# Swapping Side Chains on a Greasy Helical Groove: A Minibinder Against a Bacterial Transcriptional Regulator

The target is a transcriptional regulator from the Rhizobium/Agrobacterium group, and the chain shown may be one domain of it.

Target sequence: MSDTKPNYDSVAASEHFQRVIRETFGQDERPAEIKHVAEVYLNMISILDIVFAMGQAFESMQLTSEQRQLFDRARGPLQSLMHGIGTGVTNLAPSKGEPDGDA

The binder is an 85-residue minibinder whose helices 1, 2 and 3 all contribute to the interface.

Starting binder sequence: MSKLDRFDEIEESFDRNLEELQEAQRKGSSAKRLIRLIIRTYGTTSIDIARLLIDAIDDPERKEELRSLIDFWENFFNPFGIFAN

Modelled complex:
């Protein structure tokens, strides 16, 4: 018997969370706040981490010439995305460049 | 059109979206607008690149597993209406 992950049904989990959020907050019109913006940047990091992990896993494999070209081509844009997210998060921080922030 | 040419299109779209996001941040736009621009700028670009890489995978079971993961994230952000509404 192989050692497999816990038996999670990711589609069912996603549908469940989407329903809970919609039922709980579907008519909530309160404005989003800066902390919610930061959470979205964290979600973008999570997606990007998956893509980087795929790239690293594929680099350890025997790739065709065409596959290698595609993954090499993607490296620059993926690095630019990560750096851009970091810059965006830094620009949300209240301490940088603000007179009160240095206190 | 080659997959390499598709990367050029993705980068051009990313650059345009990033400029709009950066301007919105400098102007102190609402958090709702910033969230929409962040997902459009980074979310769609990350997903587009991931799909191009996944399409290059030879192992059909691994390809399908990775497609399901990317579909989850894309569907997770689109149906909640944080940015589409």
């Amino acid at each position: 018997m192989s050692d497999t992950k816990p038996n999670y049904d990711s589609v069912a989990a996603s549908e469940h969370f989407q329903r809970v959020i919609r039922e709980t907050f579907g008519q909530d019109e309160r404005p989003a706040e800066i902390k919610h913006v930061a959470e979205v940047y964290l979600n973008m990091i999570s997606i990007l981490d998956i893509v980087f992990a795929m790239g690293q896993a594929f680099e350890s494999m025997q790739l065709t010439s065409e596959q290698r070209q595609l993954f090499d081509r993607a490296r620059g844009p993926l690095q630019s995305l990560m750096h851009g997210i970091g810059t965006g998060v830094t620009n949300l921080a209240p301490s940088k460049g603000e007179p009160d922030g240095d206190a | 059109m080659s997959k390499l040419d598709r990367f050029d299109e993705i980068e051009e779209s990313f650059d345009r979206n990033l400029e709009e996001l950066q301007e919105a941040q400098r102007k102190g736009s609402s958090a709702k607008r910033l969230i929409r621009l962040i997902i459009r700028t980074y979310g769609t670009t990350s997903i587009d690149i991931a799909r191009l890489l996944i399409d290059a995978i030879d192992d059909p079971e691994r390809k399908e597993e990775l497609r399901s993961l990317i579909d989850f994230w894309e569907n997770f952000f689109n149906p909640f209406g944080i940015f589409a509404n």

Nothing described here has been made or tested in a laboratory: structures and binding effects alike are computed predictions.

The site poses a mostly nonpolar problem. Target helices present V37, V40, Y41, M44, I47, I50, V51, M54 and F58 along one stretch, and L70, F71, A74, P77, L78 and L81 along another. A binder must cover this surface with side chains of matching size, because gaps waste nonpolar area and buried polar groups lose their contact with water. The rim is different: E33, H36, Q67, Q69 and R73 offer charge and hydrogen bonding. In the starting design, binder helix 2 supplies many of the nonpolar contacts, while D8 and E11 on helix 1 form salt bridges with target R73.

Each variant below is compared with the reference, meaning the best design so far. The starting design is the first reference.

## 1. A50S

This swap is on binder helix 2, where A50 makes only light contact with target V51 and M54. The variant is disfavored by the calculation, and the reference stays as it is. S50 keeps the same light contacts, so the contact pattern itself hardly separates the two. A likely reason is polarity: serine brings a hydroxyl group to a spot lined by two nonpolar target side chains.

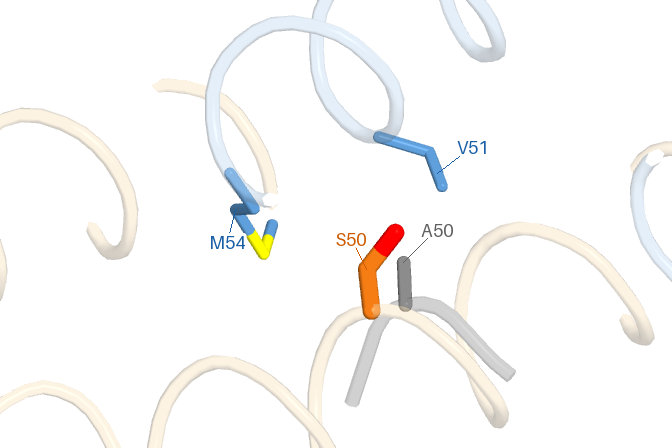
Close-up of A50S with target V51 and M54; the old side chain is gray, the new one orange and the target's residues blue. In every panel, a dashed line is a polar contact in that particular model; the text counts only contacts that most of the models share.

## 2. I49V

One turn of thought away on the same helix, I49 rests against target L78. The swap to valine trims the side chain while keeping it nonpolar and branched. The calculation disfavors this variant too, and the reference is unchanged. V49 still meets L78, so no contact is lost at this position. The smaller side chain probably covers less nonpolar surface, which would fit the result.

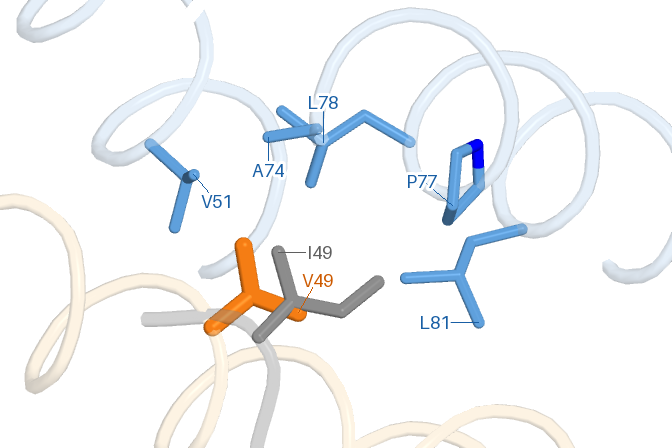
Close-up of I49V with target V51, A74, P77, L78 and L81.

## 3. L53M

Further along helix 2, L53 sits against target F71 and A74. The swap replaces it with methionine, which is also nonpolar but longer and unbranched. This variant is favored by the calculation, and L53M is carried forward into a new reference. M53 keeps F71 and A74 and also reaches target F58. The extra length plausibly lets one side chain cover more of the nonpolar surface. Elsewhere, binder Q25 and Y42 gain side-chain hydrogen bonds to the target backbone at G88 and I85, so the local change may not be the whole story.

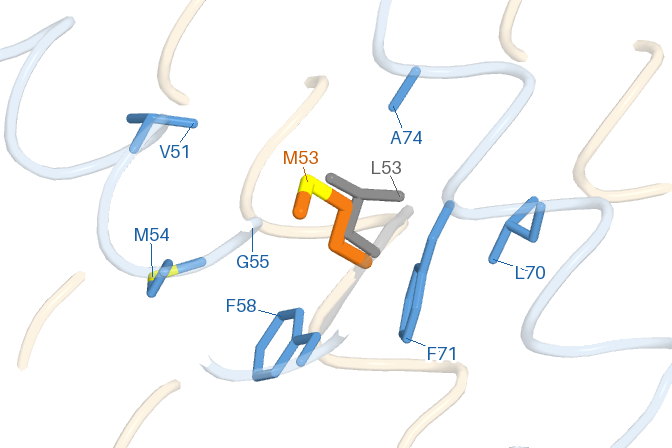
Close-up of L53M with target residues including M54, F58, L70, F71 and A74.

## 4. I54L and L66Q

Two swaps arrive together. I54, on binder helix 2, touches target M54; L66, on helix 3, touches target F58. Compared with the reference, the pair is strongly disfavored by the calculation and is not kept. L54 retains only a slight contact with target M54, while Q66 leaves F58 and meets M54 instead. Glutamine's polar amide is a plausible poor match for this nonpolar patch, but the swap at 54 also weakens a contact, and the two effects cannot be separated.

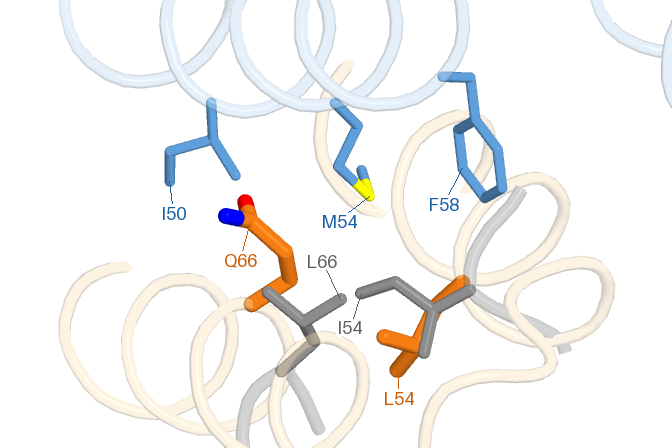
Close-up of I54L and L66Q with target I50, M54 and F58.

## 5. L4H and E11D

Both swaps fall on binder helix 1. L4 lies against target Q69, L70 and R73; E11 forms a salt bridge with target R73 and also touches P77. The calculation strongly disfavors the double variant, so the reference stands. H4 keeps only a slight contact with R73. D11 preserves the salt bridge but no longer meets P77, as might be expected of a shorter acid. The likely cost is lost nonpolar contact, though the share due to each swap is unknown.

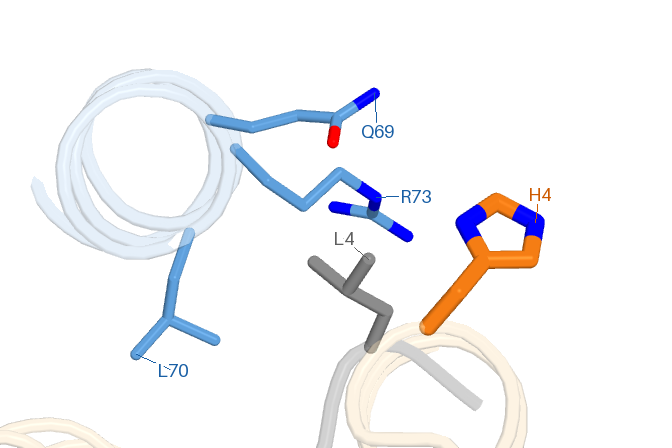
Close-up of L4H with target Q69, L70 and R73.

## 6. L66Y and F76Y

Helix 3 changes at two places. In the reference, L66 rests on target F58, and F76 lightly touches target S14 and Q18. Swapping both to tyrosine gives a variant that is favored by the calculation, and both changes are carried forward. Y66 now meets target M54 as well as F58, while Y76 makes slight contact with S14 alone. A large aromatic ring at 66 may cover the nonpolar patch more fully than leucine does. That remains an inference, since F76Y is present too and the hydrogen bond from Y42 to the backbone of I85 is lost.

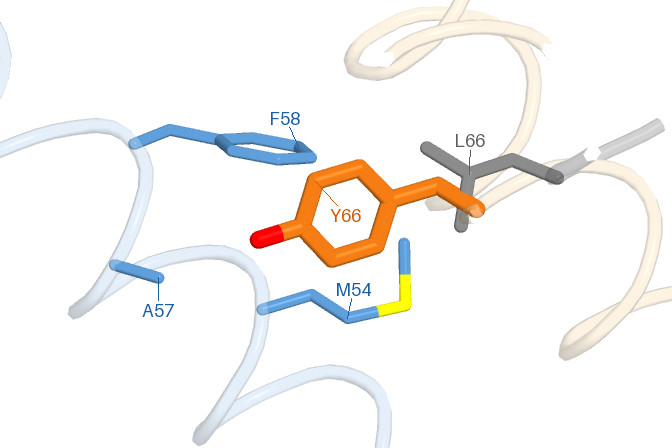
Close-up of L66Y with target M54, A57 and F58.

## 7. P79T

P79 sits in the loop after binder helix 3. It touches target Q18, and its backbone forms a hydrogen bond to target R22. The swap to threonine is disfavored by the calculation, leaving the reference in place. T79 holds no lasting contact with the target, and binder F77 also loses its contact with N43, while F80 gains one with F25. The loss of both P79 contacts agrees with the outcome, but it does not prove that contact is what matters here.

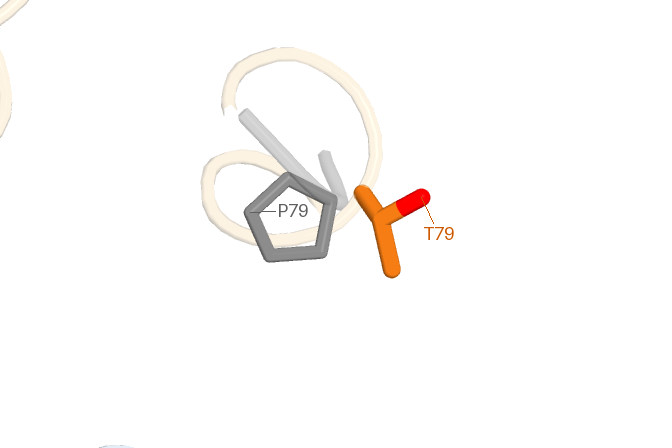
Close-up of P79T, with the old binder laid onto the new pose; no target residue is close enough to be drawn.

## 8. L4I and L69A

Position 4 on helix 1 changes again, this time together with position 69 on helix 3. L4 touches target Q69 and R73, and L69 touches target I50. Against the reference, this pair is strongly disfavored by the calculation and is dropped. The model finds no dependable placement for the variant on the target, so there are no new contacts to interpret. Alanine at 69 removes much nonpolar bulk, which may contribute, but nothing isolates it from the swap at position 4.

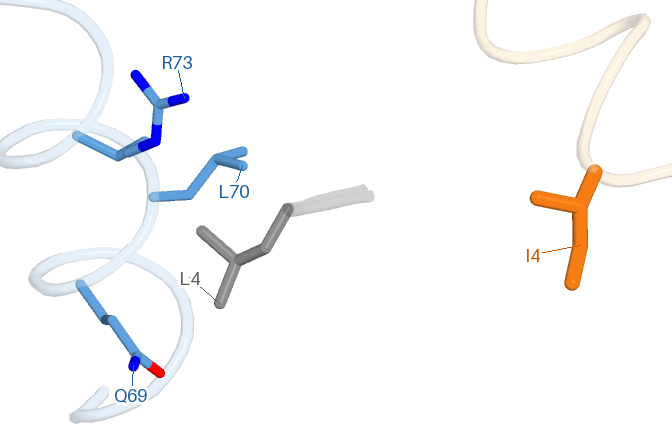
Close-up of L4I, with the variant laid onto the earlier design's pose, showing target Q69, L70 and R73.

## 9. R62M and F72Q

On helix 3, R62 lies against target M61 and F72 against target S10. The swaps give methionine at 62 and glutamine at 72. The calculation neither favors nor disfavors the pair, and the reference is retained. M62 keeps M61 and adds target F58, whereas Q72 has no lasting target contact. A gain in nonpolar contact at one position may offset a loss at the other.

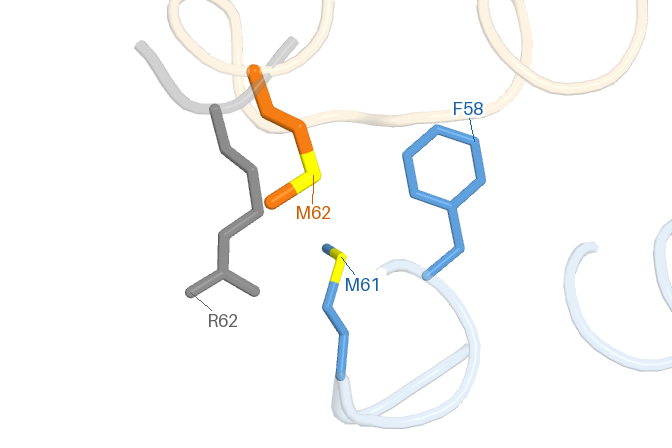
Close-up of R62M with target F58 and M61.

## 10. F7L and F14Y

Two aromatic residues on helix 1 are swapped. F7 rests on target L70, R73 and A74; F14 rests on target L81. This double variant is favored by the calculation, and both swaps enter the new reference. L7 keeps R73 and A74 but gives up L70, and Y14 still meets L81. Elsewhere, F77 loses its contact with N43. These contacts do not explain the improvement, and the pair leaves open which swap is responsible.

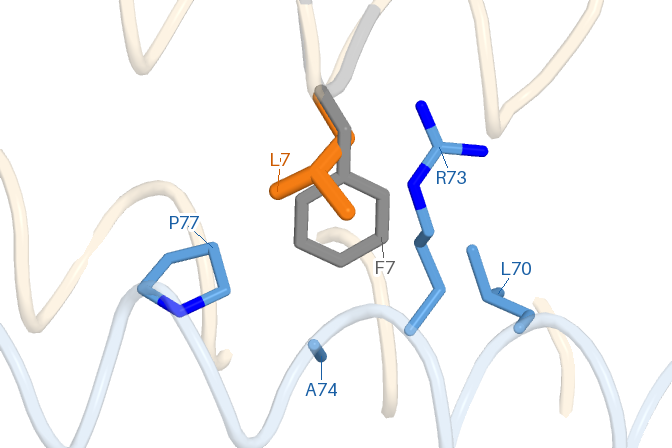
Close-up of F7L with target L70, R73, A74 and P77.

## 11. K3P and L4F

At the start of helix 1, K3 touches target L70, and its neighbor L4 touches target Q69, L70 and R73. The variant carries proline at 3 and phenylalanine at 4. Its result is level with the reference, neither favored nor disfavored by the calculation, and the swaps are not kept. P3 and F4 make the same target contacts as the residues they replace. Phenylalanine is nonpolar like leucine, which may be why the contacts at position 4 survive.

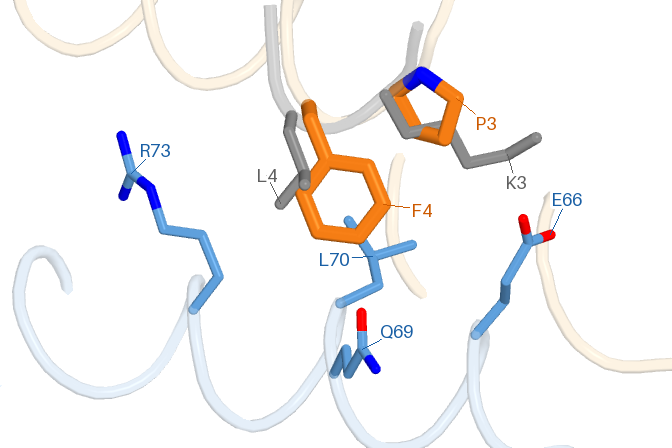
Close-up of K3P and L4F with target E66, Q69, L70 and R73.

## 12. S46A

S46 is on binder helix 2, lightly touching target I47, L48, V51 and L81. The swap removes its hydroxyl group. No real preference emerges from the calculation, and the reference remains. A46 makes the same light contacts. Both side chains are small, so the change probably alters little of what the target meets here.

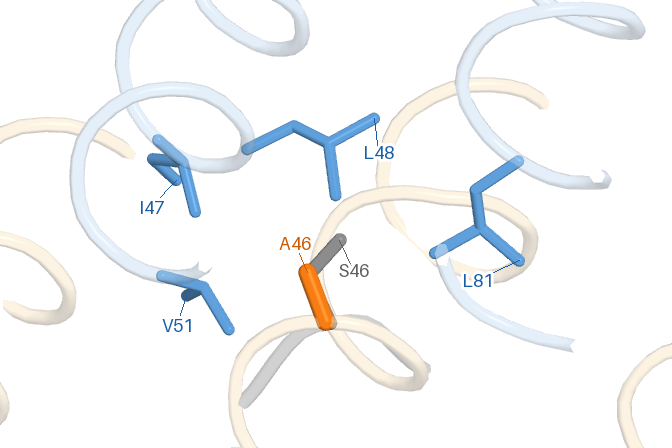
Close-up of S46A with target I47, L48, V51 and L81.

## 13. P79A

The loop proline is tested again, now in a reference where P79 has no lasting target contact. Swapping it to alanine is strongly disfavored by the calculation, so P79 stays. Surprisingly, A79 does touch target Q18. Other contacts disappear: binder I54 with F58, D58 with Q67 by hydrogen bond, and I70 with M54. Direct contact at 79 therefore cannot account for the result. Both replacements tried here lack proline's ring, which restrains the chain, and that shared loss is a possible reason.

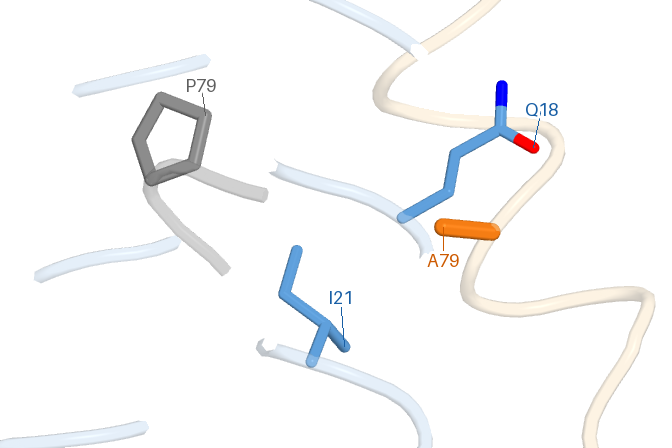
Close-up of P79A, with the old binder laid onto the new pose, showing target Q18 and I21.

## 14. R62A and G81K

R62 on helix 3 touches target M61, while G81, in the loop near the binder's end, has no lasting target contact. The variant shortens the first to alanine and gives the second a positive charge. Set against the reference, it is neither favored nor disfavored by the calculation and is not adopted. A62 loses M61, K81 finds no partner, and F80 gains target V40. Contact between R62 and M61 seems to matter little, though the pairing keeps that tentative.

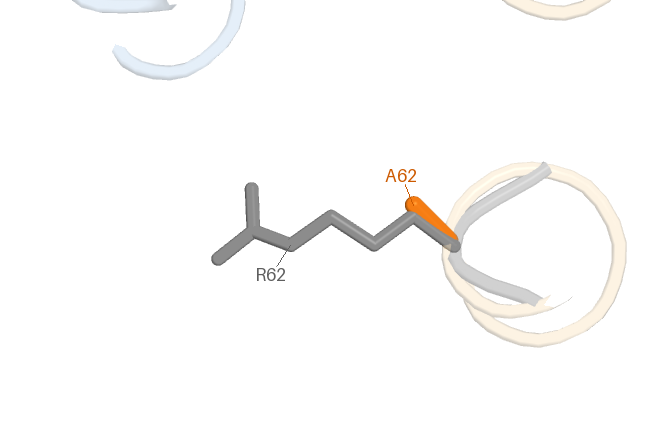
Close-up of R62A, with the old binder laid onto the new pose; no target residue is close enough to be drawn.

## 15. Y14F and I35L

Y14 on helix 1 rests on target L81, and I35 on helix 2 rests on target H36, V37 and V40. One swap returns position 14 to phenylalanine; the other moves the branch point of the side chain at 35. Together they are disfavored by the calculation, and the reference holds. F14 still meets L81, but L35 keeps only V40. The lost contacts at 35 offer a likely reason, though Y14F may also contribute.

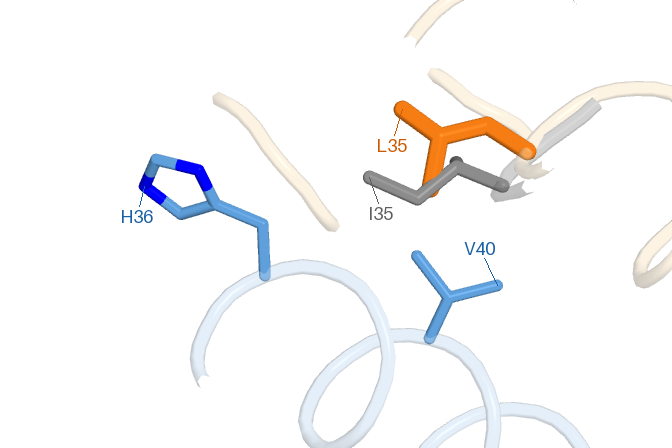
Close-up of I35L, with the old binder laid onto the new pose, showing target H36 and V40.

## 16. L52F and I54A

Both positions lie on binder helix 2. L52 only lightly touches target L70, while I54 rests on target M54 and F58. The calculation strongly disfavors this variant, and neither swap is kept. F52 gains firm contact with L70 and A74, but A54 retains just a slight touch on F58, and L69 loses I50. Alanine is probably too small to fill the space isoleucine occupies, yet the bulkier ring at 52 could also be at fault.

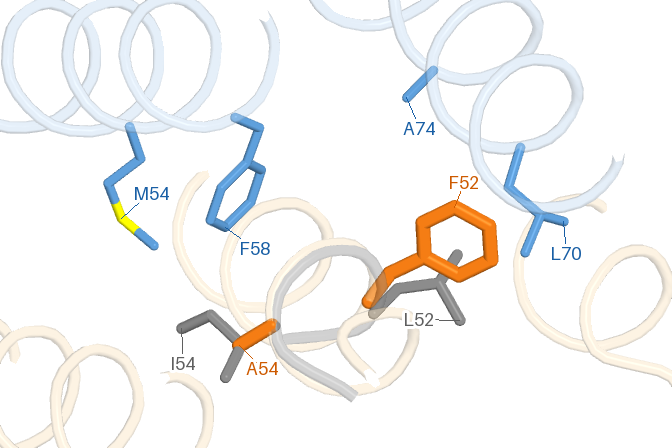
Close-up of L52F and I54A with target M54, F58, L70 and A74.

## 17. A31Y

A31, at the start of helix 2, touches target E33. The swap puts a large aromatic side chain in its place. In the calculation this variant is neither favored nor disfavored, and the reference is unchanged. Y31 spreads over target A32, E33, I34 and V37, so added contact brings no predicted gain. The contacts do not explain why.

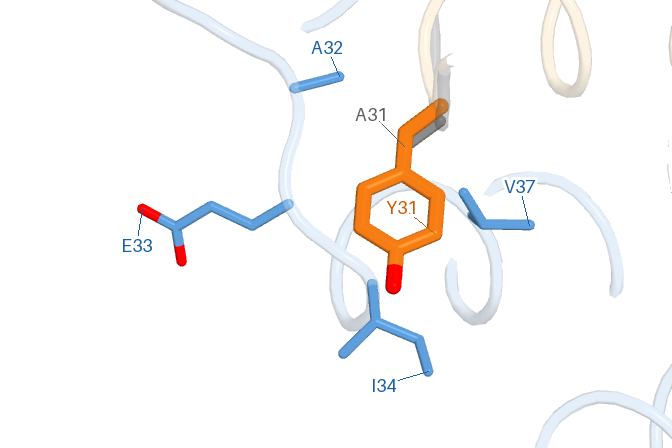
Close-up of A31Y, with the old binder laid onto the new pose, showing target A32, E33, I34 and V37.

## 18. L4W and M53S

Here L4 on helix 1, which meets target Q69, L70 and R73, becomes tryptophan. On helix 2, M53, which meets target F58 and F71, becomes serine. The double variant is strongly disfavored by the calculation, and the reference keeps both original residues. No trustworthy placement on the target emerges, so its contacts cannot be read. Serine is small and polar where methionine covers two aromatic rings, a plausible weakness, but the larger side chain at 4 may share the blame.

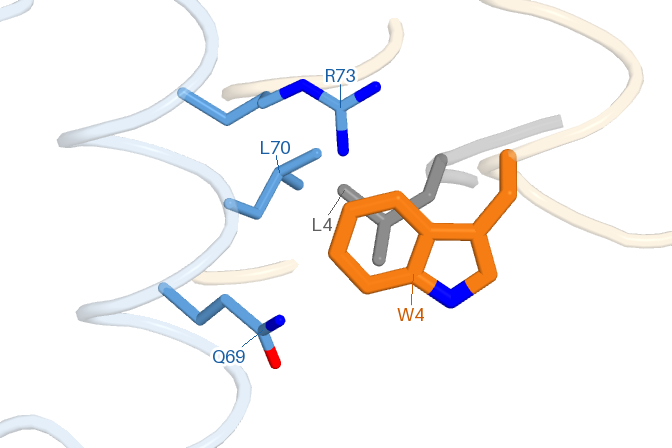
Close-up of L4W, with the variant laid onto the earlier design's pose, showing target Q69, L70 and R73.

## 19. F83W

F83 lies in the loop near the binder's end and has no lasting target contact. Swapping it to tryptophan leaves the calculation without a preference, and the reference stays. W83 makes slight contact with target M44 and I47, while F77 gains N43 and S46. One aromatic residue replaces another at the edge of the interface, which may be why little changes.

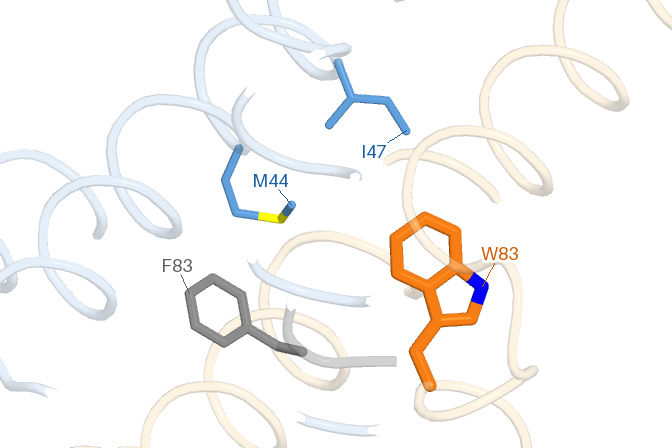
Close-up of F83W, with the old binder laid onto the new pose, showing target M44 and I47.

## The best design

The best design is the reference set by F7L and F14Y, which also carries L53M, L66Y and F76Y. Relative to the starting design, it is strongly favored by the calculation.

Final binder sequence: MSKLDRLDEIEESYDRNLEELQEAQRKGSSAKRLIRLIIRTYGTTSIDIARLMIDAIDDPERKEEYRSLIDFWENYFNPFGIFAN

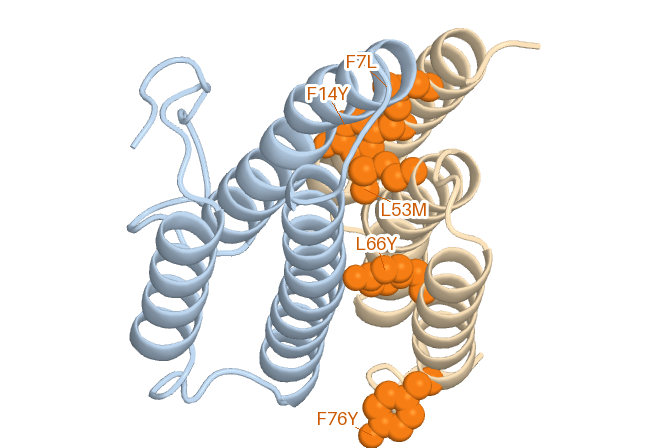
The whole final complex, with the target pale blue, the binder pale orange and the side chains that differ from the start shown as orange spheres.

## What this target wants from a binder

The predictions favor a continuous nonpolar face on binder helix 2. Position 49 prefers isoleucine to valine, position 50 prefers alanine to serine, and position 53 prefers methionine to leucine; each of these comes from a single swap. Isoleucine is also the safer choice at 35 and 54, although its replacements there were tested only in pairs. I38, I39 and Y42 make contacts in the final model but were never varied, so their importance is untested.

Helix 1 needs a nonpolar side chain at position 4, facing target L70 and the neighboring Q69 and R73. Leucine is the best supported: phenylalanine appears in a neutral pair, while histidine, isoleucine and tryptophan all appear in strongly disfavored ones. Leucine at 7 and tyrosine at 14 arrive in a favored pair, with their separate effects unresolved. An acid facing target R73 makes chemical sense, and D8 forms that salt bridge in the final model. Still, the variant with L4H and E11D fares badly with its R73 salt bridge intact, so charge pairing does not replace nonpolar coverage.

On helix 3, tyrosine at 66 suits target M54 and F58, with the caution that it came alongside F76Y. L69 and W73 cover target I50, and trimming 69 to alanine belongs to a strongly disfavored pair. In the following loop, proline at 79 is worth keeping even when it touches nothing, since both single replacements are disfavored.

Positions 31, 46 and 83 tolerate the single swaps tried, and 62 appears tolerant in two pairs. What to avoid is polar or undersized side chains against the nonpolar center, and the assumption that more contact always means better predicted binding.